Nanobody edits against a ribosome hibernation promoting factor

A tyrosine stands out from the strands of the target, the ribosome hibernation promoting factor of Gammaproteobacteria, offering an aromatic ring on a face shared with a leucine, a glutamate and histidines. All structures and binding outcomes described here were computed, not measured.

Target sequence: MQITITDDGIKVTDALKQYILDKFKRLERITHKTTTIHITLSLENLDQVAKALVHTHGTEFYASAENESLYPAIDTLIDRIEQQINKHKQKIKEKRHDRSEKYGPEESKEL

Starting nanobody: EVQLVESGGGLVQPGGSLRLSCTTSTSLSSIYAVGWYRQAPGKQRELVASIFNDGVENYADSMKGRFTISRDNARNTVFLEMNNLTTEDTAVYYCNAKLFRRGRIPSQYWGQGTQVTVSS

Backbone model:
Amino acid sequence: MQITITDDGIKVTDALKQYILDKFKRLERITHKTTTIHITLSLENLDQVAKALVHTHGTEFYASAENESLYPAIDTLIDRIEQQINKHKQKIKEKRHDRSEKYGPEESKEL
Amino acid sequence: EVQLVESGGGLVQPGGSLRLSCTTSTSLSSIYAVGWYRQAPGKQRELVASIFNDGVENYADSMKGRFTISRDNARNTVFLEMNNLTTEDTAVYYCNAKLFRRGRIPSQYWGQGTQVTVSS
């Protein structure tokens, strides 16, 4: 997993960088080993804005979050990305389940 | 809505080079990421390379060293330089733009694609 963090108008301290890295590390369990994540932090008017694009195994997820404070924006961002990944995985699981109930024991492996 | 126009595809011999262009209807600075994707017959669409509005470049592992993404902000154009082409590079190449807007759902737009054919 490769994570790139860039900013526009926000100072990225070592503490902030480490916070982001620790939060996004939890995606390792639900993504492919060759996953890349690009994270952008900016000030837009009165809000701290965090954006991310995740490329994992031929699939992409991307989201943004805004808050008056940066740490809550980052927390919301990672939650939205994780929710998208889990939702995608659930859709694949439901398609396989829908196909598996026939006479015959063989389960469909993909739809 | 953002419109994307690809050009530069065509027929090329193995070992040859091509330069693809993607012109956007809006400023590149307002687009979070512009990416090149390709789809060969019977295969899923795959990322080739992306360039972000901050200038960061991302390449699929299999493309490193042969393909180069770049941009010209003044012309609203993103380029893909492809070198040492093989028949396995034959595909339709698509340009994609990803945008974030003021607290709205992120959006993306696709071009119509440009055919690249690598054949003797």

In the starting model, the binder's CDR3 residues Lys98, Phe100 and Pro106 gathered around that tyrosine, Tyr62. Binder Tyr37 and Lys98 engaged target Glu60, while CDR2 covered target His38. Each mutant was made from, and compared with, the best design so far, and its edits were carried forward only where stated.

(1) Phe100Trp with Pro106Gly ranked far worse. Both original CDR3 residues had rested against target Tyr62, and the mutant could not be placed reliably. A bulkier ring or a more flexible loop may have been responsible.

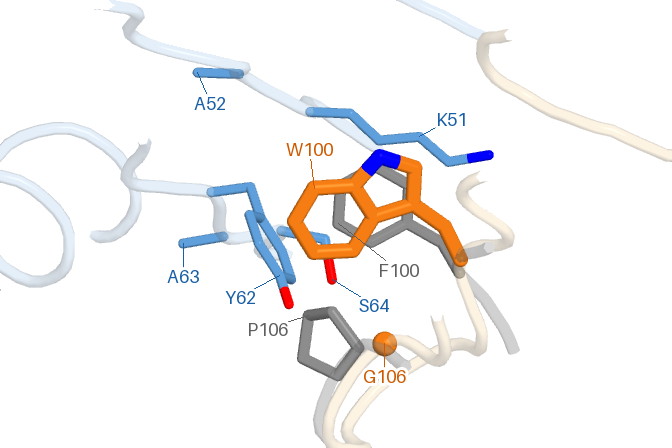
Phe100Trp and Pro106Gly near target Lys51, Tyr62 and Ser64, with old side chains gray, new ones orange and target residues blue. In every panel, a dashed line is a polar contact in that particular model; the text follows the consensus of the predictions, so the two can differ.

(2) Ser50Asn with Gln108Phe gave a large predicted loss. In CDR2, Asn50 gained a hydrogen bond to target Glu60, and in CDR3, Phe108 lay against target Tyr62. Binder Asn58 lost its hydrogen bond to target Thr36, but these changes hardly explained so large an effect.

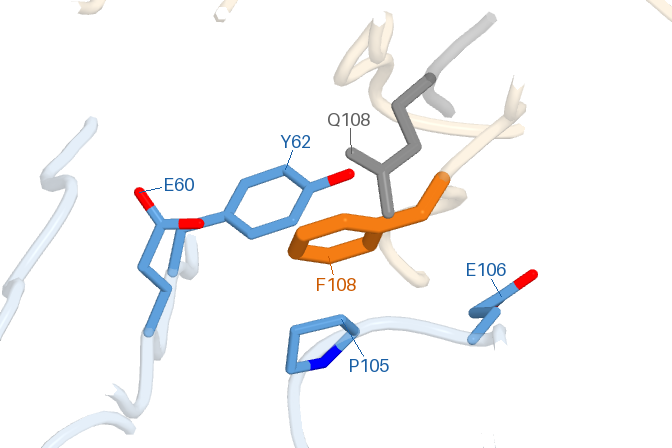
Gln108Phe beside target Glu60 and Tyr62.

(3) Asp54Leu was predicted to weaken binding. The CDR2 aspartate had hydrogen-bonded to target Thr6 and His38, whereas leucine merely lay against target Thr6 and Asp8. Losing those bonds, along with the one from binder Asn58 to target Thr36, probably outweighed the new packing.

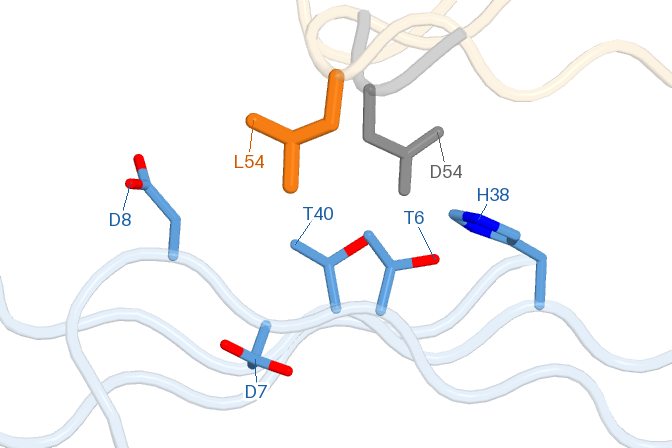
Asp54Leu among target Thr6, Asp8 and His38.

(4) With Ala33Asn and Phe52Ser, the modelled interface deteriorated sharply. Phe52 in CDR2 had covered target His38 and Leu53, while Ala33 in CDR1 only grazed that leucine. No dependable binding arrangement emerged, plausibly because the ring was gone, although neither edit was isolated.

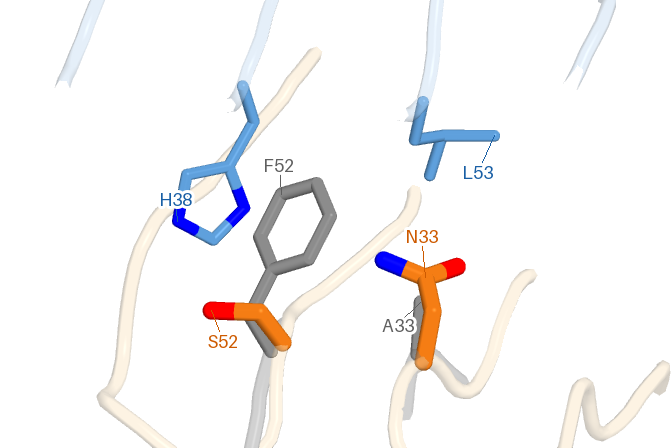
Ala33Asn and Phe52Ser with target His38 and Leu53.

(5) Phe100Tyr alone was predicted to impair binding severely. The phenylalanine had nestled among target Lys51, Tyr62, Ala63 and Ser64, and one added hydroxyl left the binder without a credible placement. The niche may lack room or a partner for that polar group.

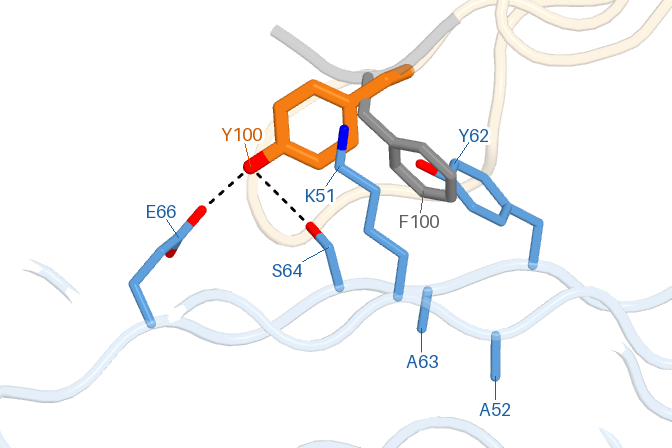
Phe100Tyr amid target Lys51, Tyr62, Ala63 and Ser64.

(6) Phe52Leu ranked far worse, and the complex could not be modelled with confidence. Leucine is also hydrophobic, so the surface formed by target His38 and Leu53 seemed to need the breadth of a flat ring.

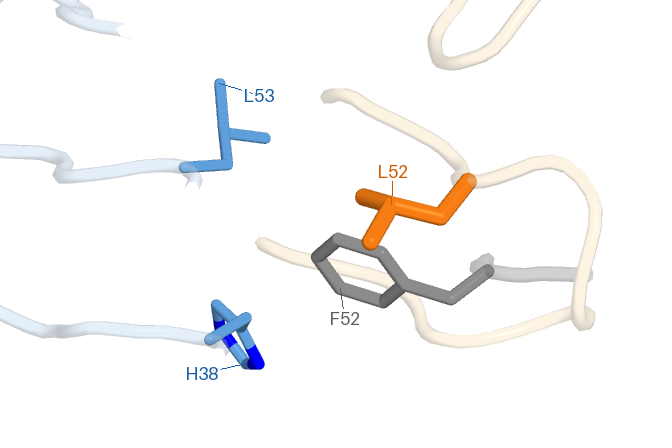
Phe52Leu next to target His38 and Leu53.

(7) Ser107Leu with Gln108Ser brought a predicted gain, and both edits were kept. These CDR3 positions only brushed target Tyr62, before and after. The benefit may have been indirect, since binder Tyr32 and Asn58 gained packing against target Thr40 and Thr36, respectively.

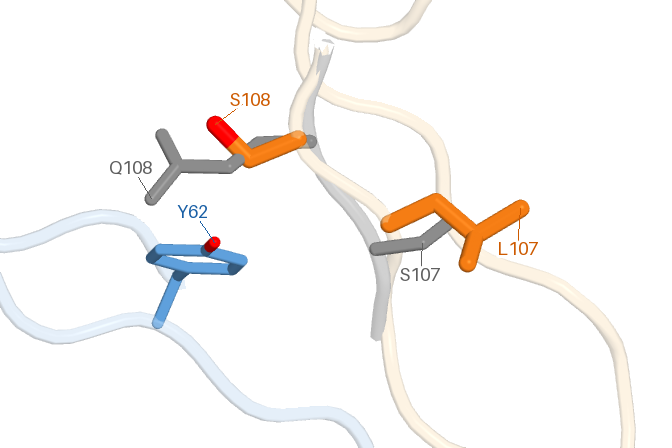
Ser107Leu and Gln108Ser near target Tyr62.

(8) Asp54Tyr with Lys98Tyr caused a large predicted loss. The tyrosines retained some packing, but gave up the hydrogen bonds from Asp54 to target Thr6 and His38 and the salt bridge from Lys98 to target Glu60. The binder shifted, suggesting that aromatic bulk could not replace one or both polar anchors.

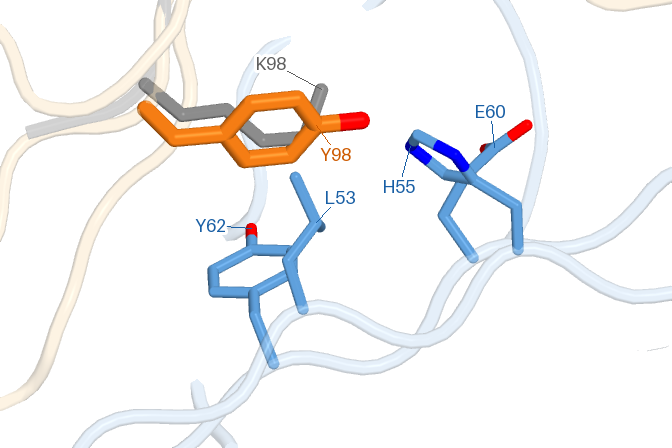
Lys98Tyr with target Leu53, Glu60 and Tyr62.

(9) Arg104Gly with Pro106Arg improved the modelled interface, and the pair was carried forward. Arg104 had lacked a stable partner, and its replacement just skimmed target Ser64. Arg106 kept the proline's contact with target Tyr62 and also reached Gln84 on a target helix, a likely benefit of its length. Meanwhile, binder Tyr32 exchanged target Thr40 for Ala52 and Leu53, and neither edit could be credited alone.

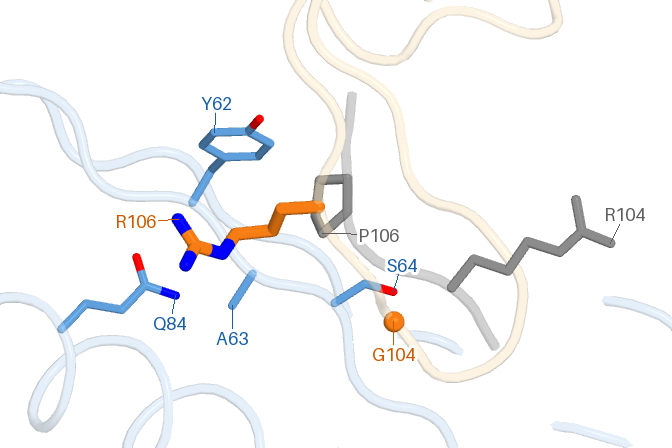
Arg104Gly and Pro106Arg with target Tyr62, Ser64 and Gln84.

(10) Phe52Glu with Ser108Asp was predicted to weaken binding greatly, and no trustworthy placement was found. Ser108 had scarcely met target Tyr62, so the likelier cause was swapping a ring for a carboxylate beside the target's hydrophobic Leu53.

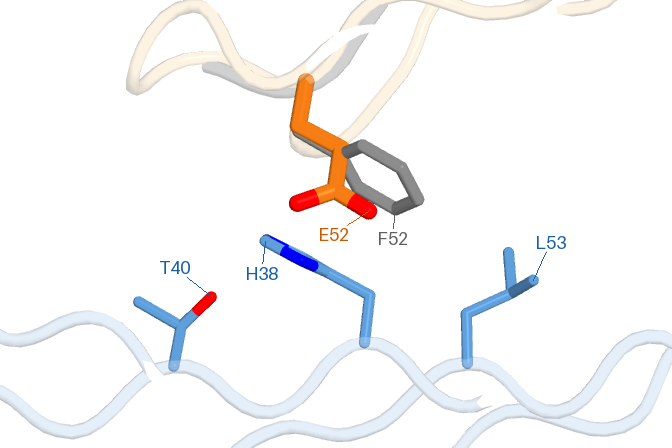
Phe52Glu with target His38, Thr40 and Leu53, the mutant superimposed on the earlier design's pose.

(11) Tyr32Phe was predicted to strengthen binding and became part of the best design so far. The CDR1 ring stayed against target Lys51, Ala52 and Leu53, while hydrogen bonds to the backbone of target His38 and Leu53 disappeared. Perhaps those bonds had not repaid the cost of stripping water from the hydroxyl.

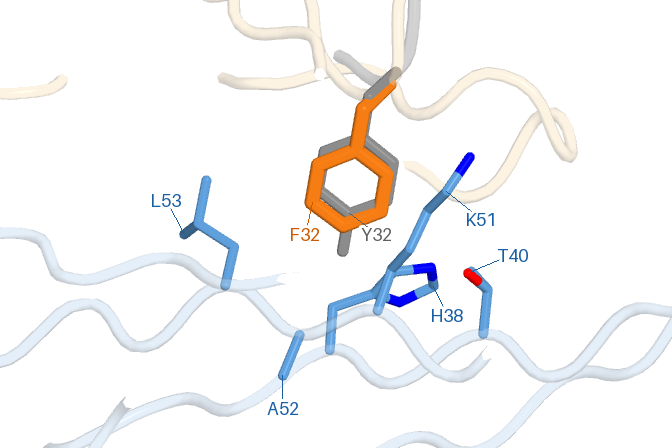
Tyr32Phe beside target His38, Lys51, Ala52 and Leu53.

(12) Arg106Leu ranked worse. Leucine still met target Tyr62 but no longer Gln84, the binder moved, and its Lys98 lost the salt bridge to target Glu60. Arginine's longer reach may therefore have helped to hold the binder's orientation.

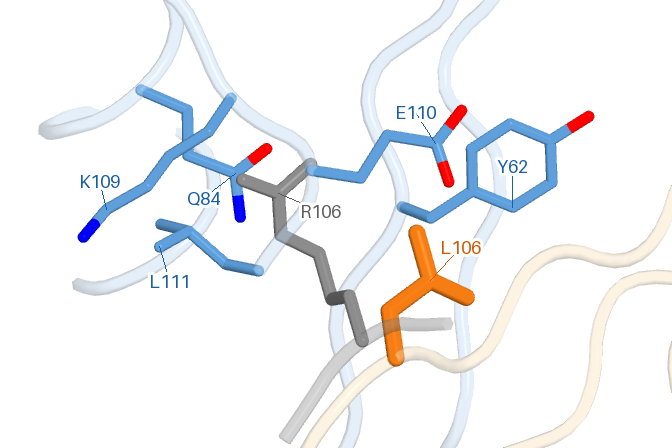
Arg106Leu near target Tyr62 and Gln84.

(13) After Phe100Thr and Arg106His, the modelled interface deteriorated greatly. Thr100 hydrogen-bonded to target Lys51 and still touched Ser64, but lost target Tyr62 and Ala63. His106 kept target Tyr62 without Gln84. New polar contacts, including a salt bridge from binder Arg102 to target Asp47, apparently could not offset the reduced packing.

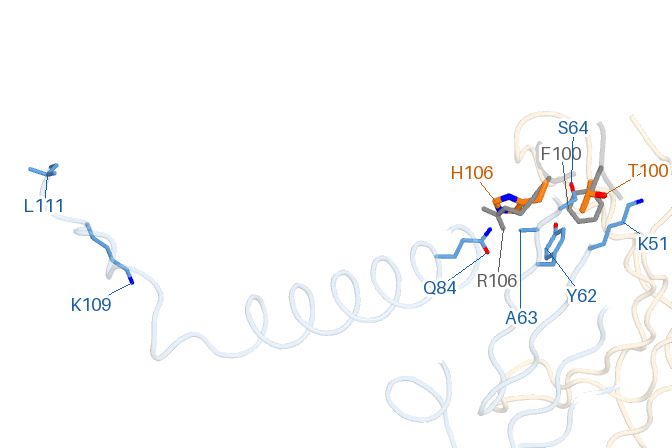
Phe100Thr and Arg106His with target Lys51, Tyr62, Ser64 and Gln84.

(14) Phe52Gln produced a predicted loss. Glutamine stayed on target Leu53 but left His38. The binder shifted, breaking hydrogen bonds from its Tyr37 to target Glu60 and from its Asp54 to target Thr6, which suggested that the ring had helped to position these contacts.

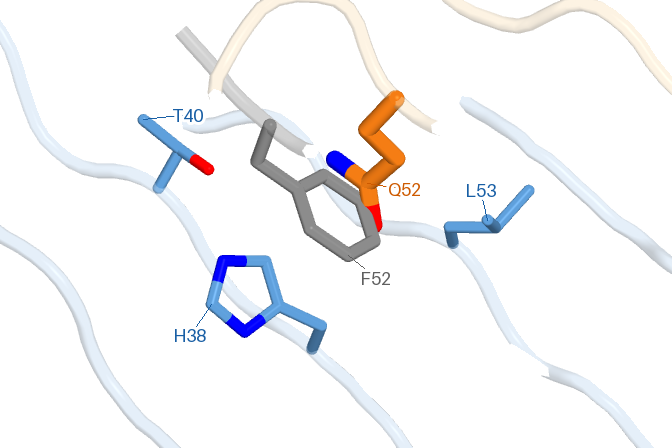
Phe52Gln beside target His38, Thr40 and Leu53.

(15) Phe52Ser with Gly103Leu was predicted to impair binding. Serine only grazed target His38, and Leu103 in CDR3 found no lasting contact where glycine had brushed target Glu66 and Arg80. The binder moved, and its Tyr37 again parted from target Glu60. The contacts did not explain why this loss was milder than that of the other Phe52Ser mutant.

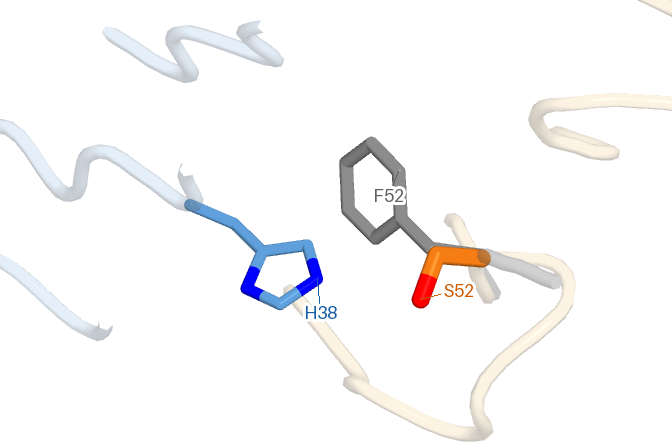
Phe52Ser with target His38, the old binder superimposed on the new pose.

(16) Asp54Phe with Leu107Val ranked far worse. Phe54 lay against target Thr6 and Thr40 without the aspartate's hydrogen bonds. Leu107 had by then formed a backbone hydrogen bond to target Tyr62, whereas Val107, in a displaced binder, met target Lys109 instead. Either loss could have contributed.

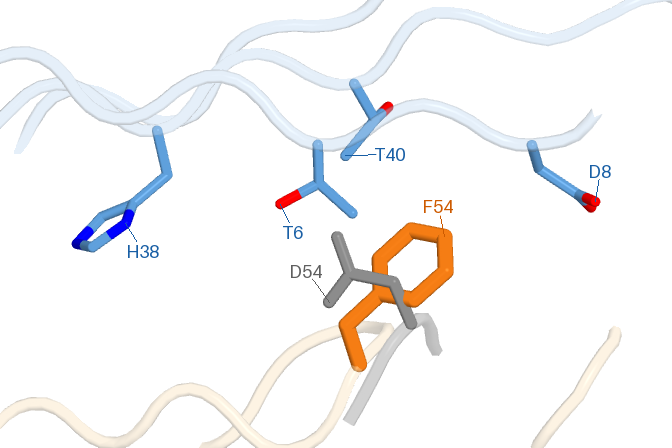
Asp54Phe among target Thr6, His38 and Thr40.

The best design overall was mutant 11, which carried Tyr32Phe, Arg104Gly, Pro106Arg, Ser107Leu and Gln108Ser. It ranked far better than the start, and its interface was predicted with confidence.

Final nanobody: EVQLVESGGGLVQPGGSLRLSCTTSTSLSSIFAVGWYRQAPGKQRELVASIFNDGVENYADSMKGRFTISRDNARNTVFLEMNNLTTEDTAVYYCNAKLFRRGGIRLSYWGQGTQVTVSS

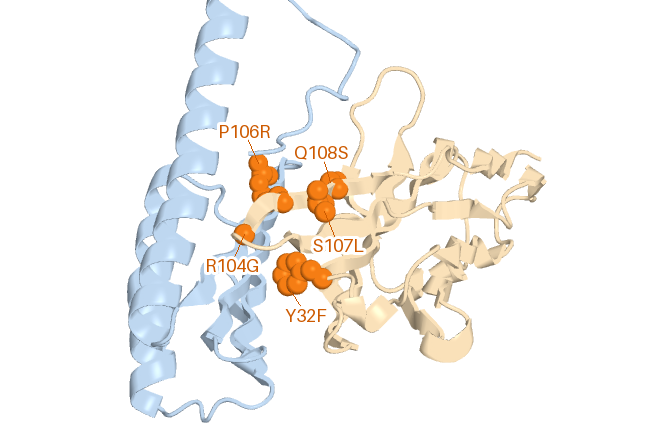
The final complex, with the target pale blue, the binder pale orange and side chains that differ from the start as orange spheres.

Against this target, the predictions favored phenylalanines spread across the strands: binder position 32 on target Lys51, Ala52 and Leu53, position 52 on target His38 and Leu53, and position 100 between target Lys51 and Tyr62. They also favored retaining polar anchors, with binder Asp54 bonded to target Thr6 and His38, and binder Lys98 and Tyr37 to target Glu60, although Lys98 was never edited alone and Tyr37 was never edited at all. A long arginine at binder position 106, spanning target Tyr62 and Gln84, was preferred, with the backbone of binder Leu107 also holding that tyrosine. The changes to avoid, by these predictions, were a ring hydroxyl at binder position 32 or 100, loss of the ring at 52, a hydrophobic residue at 54 and a shorter side chain at 106.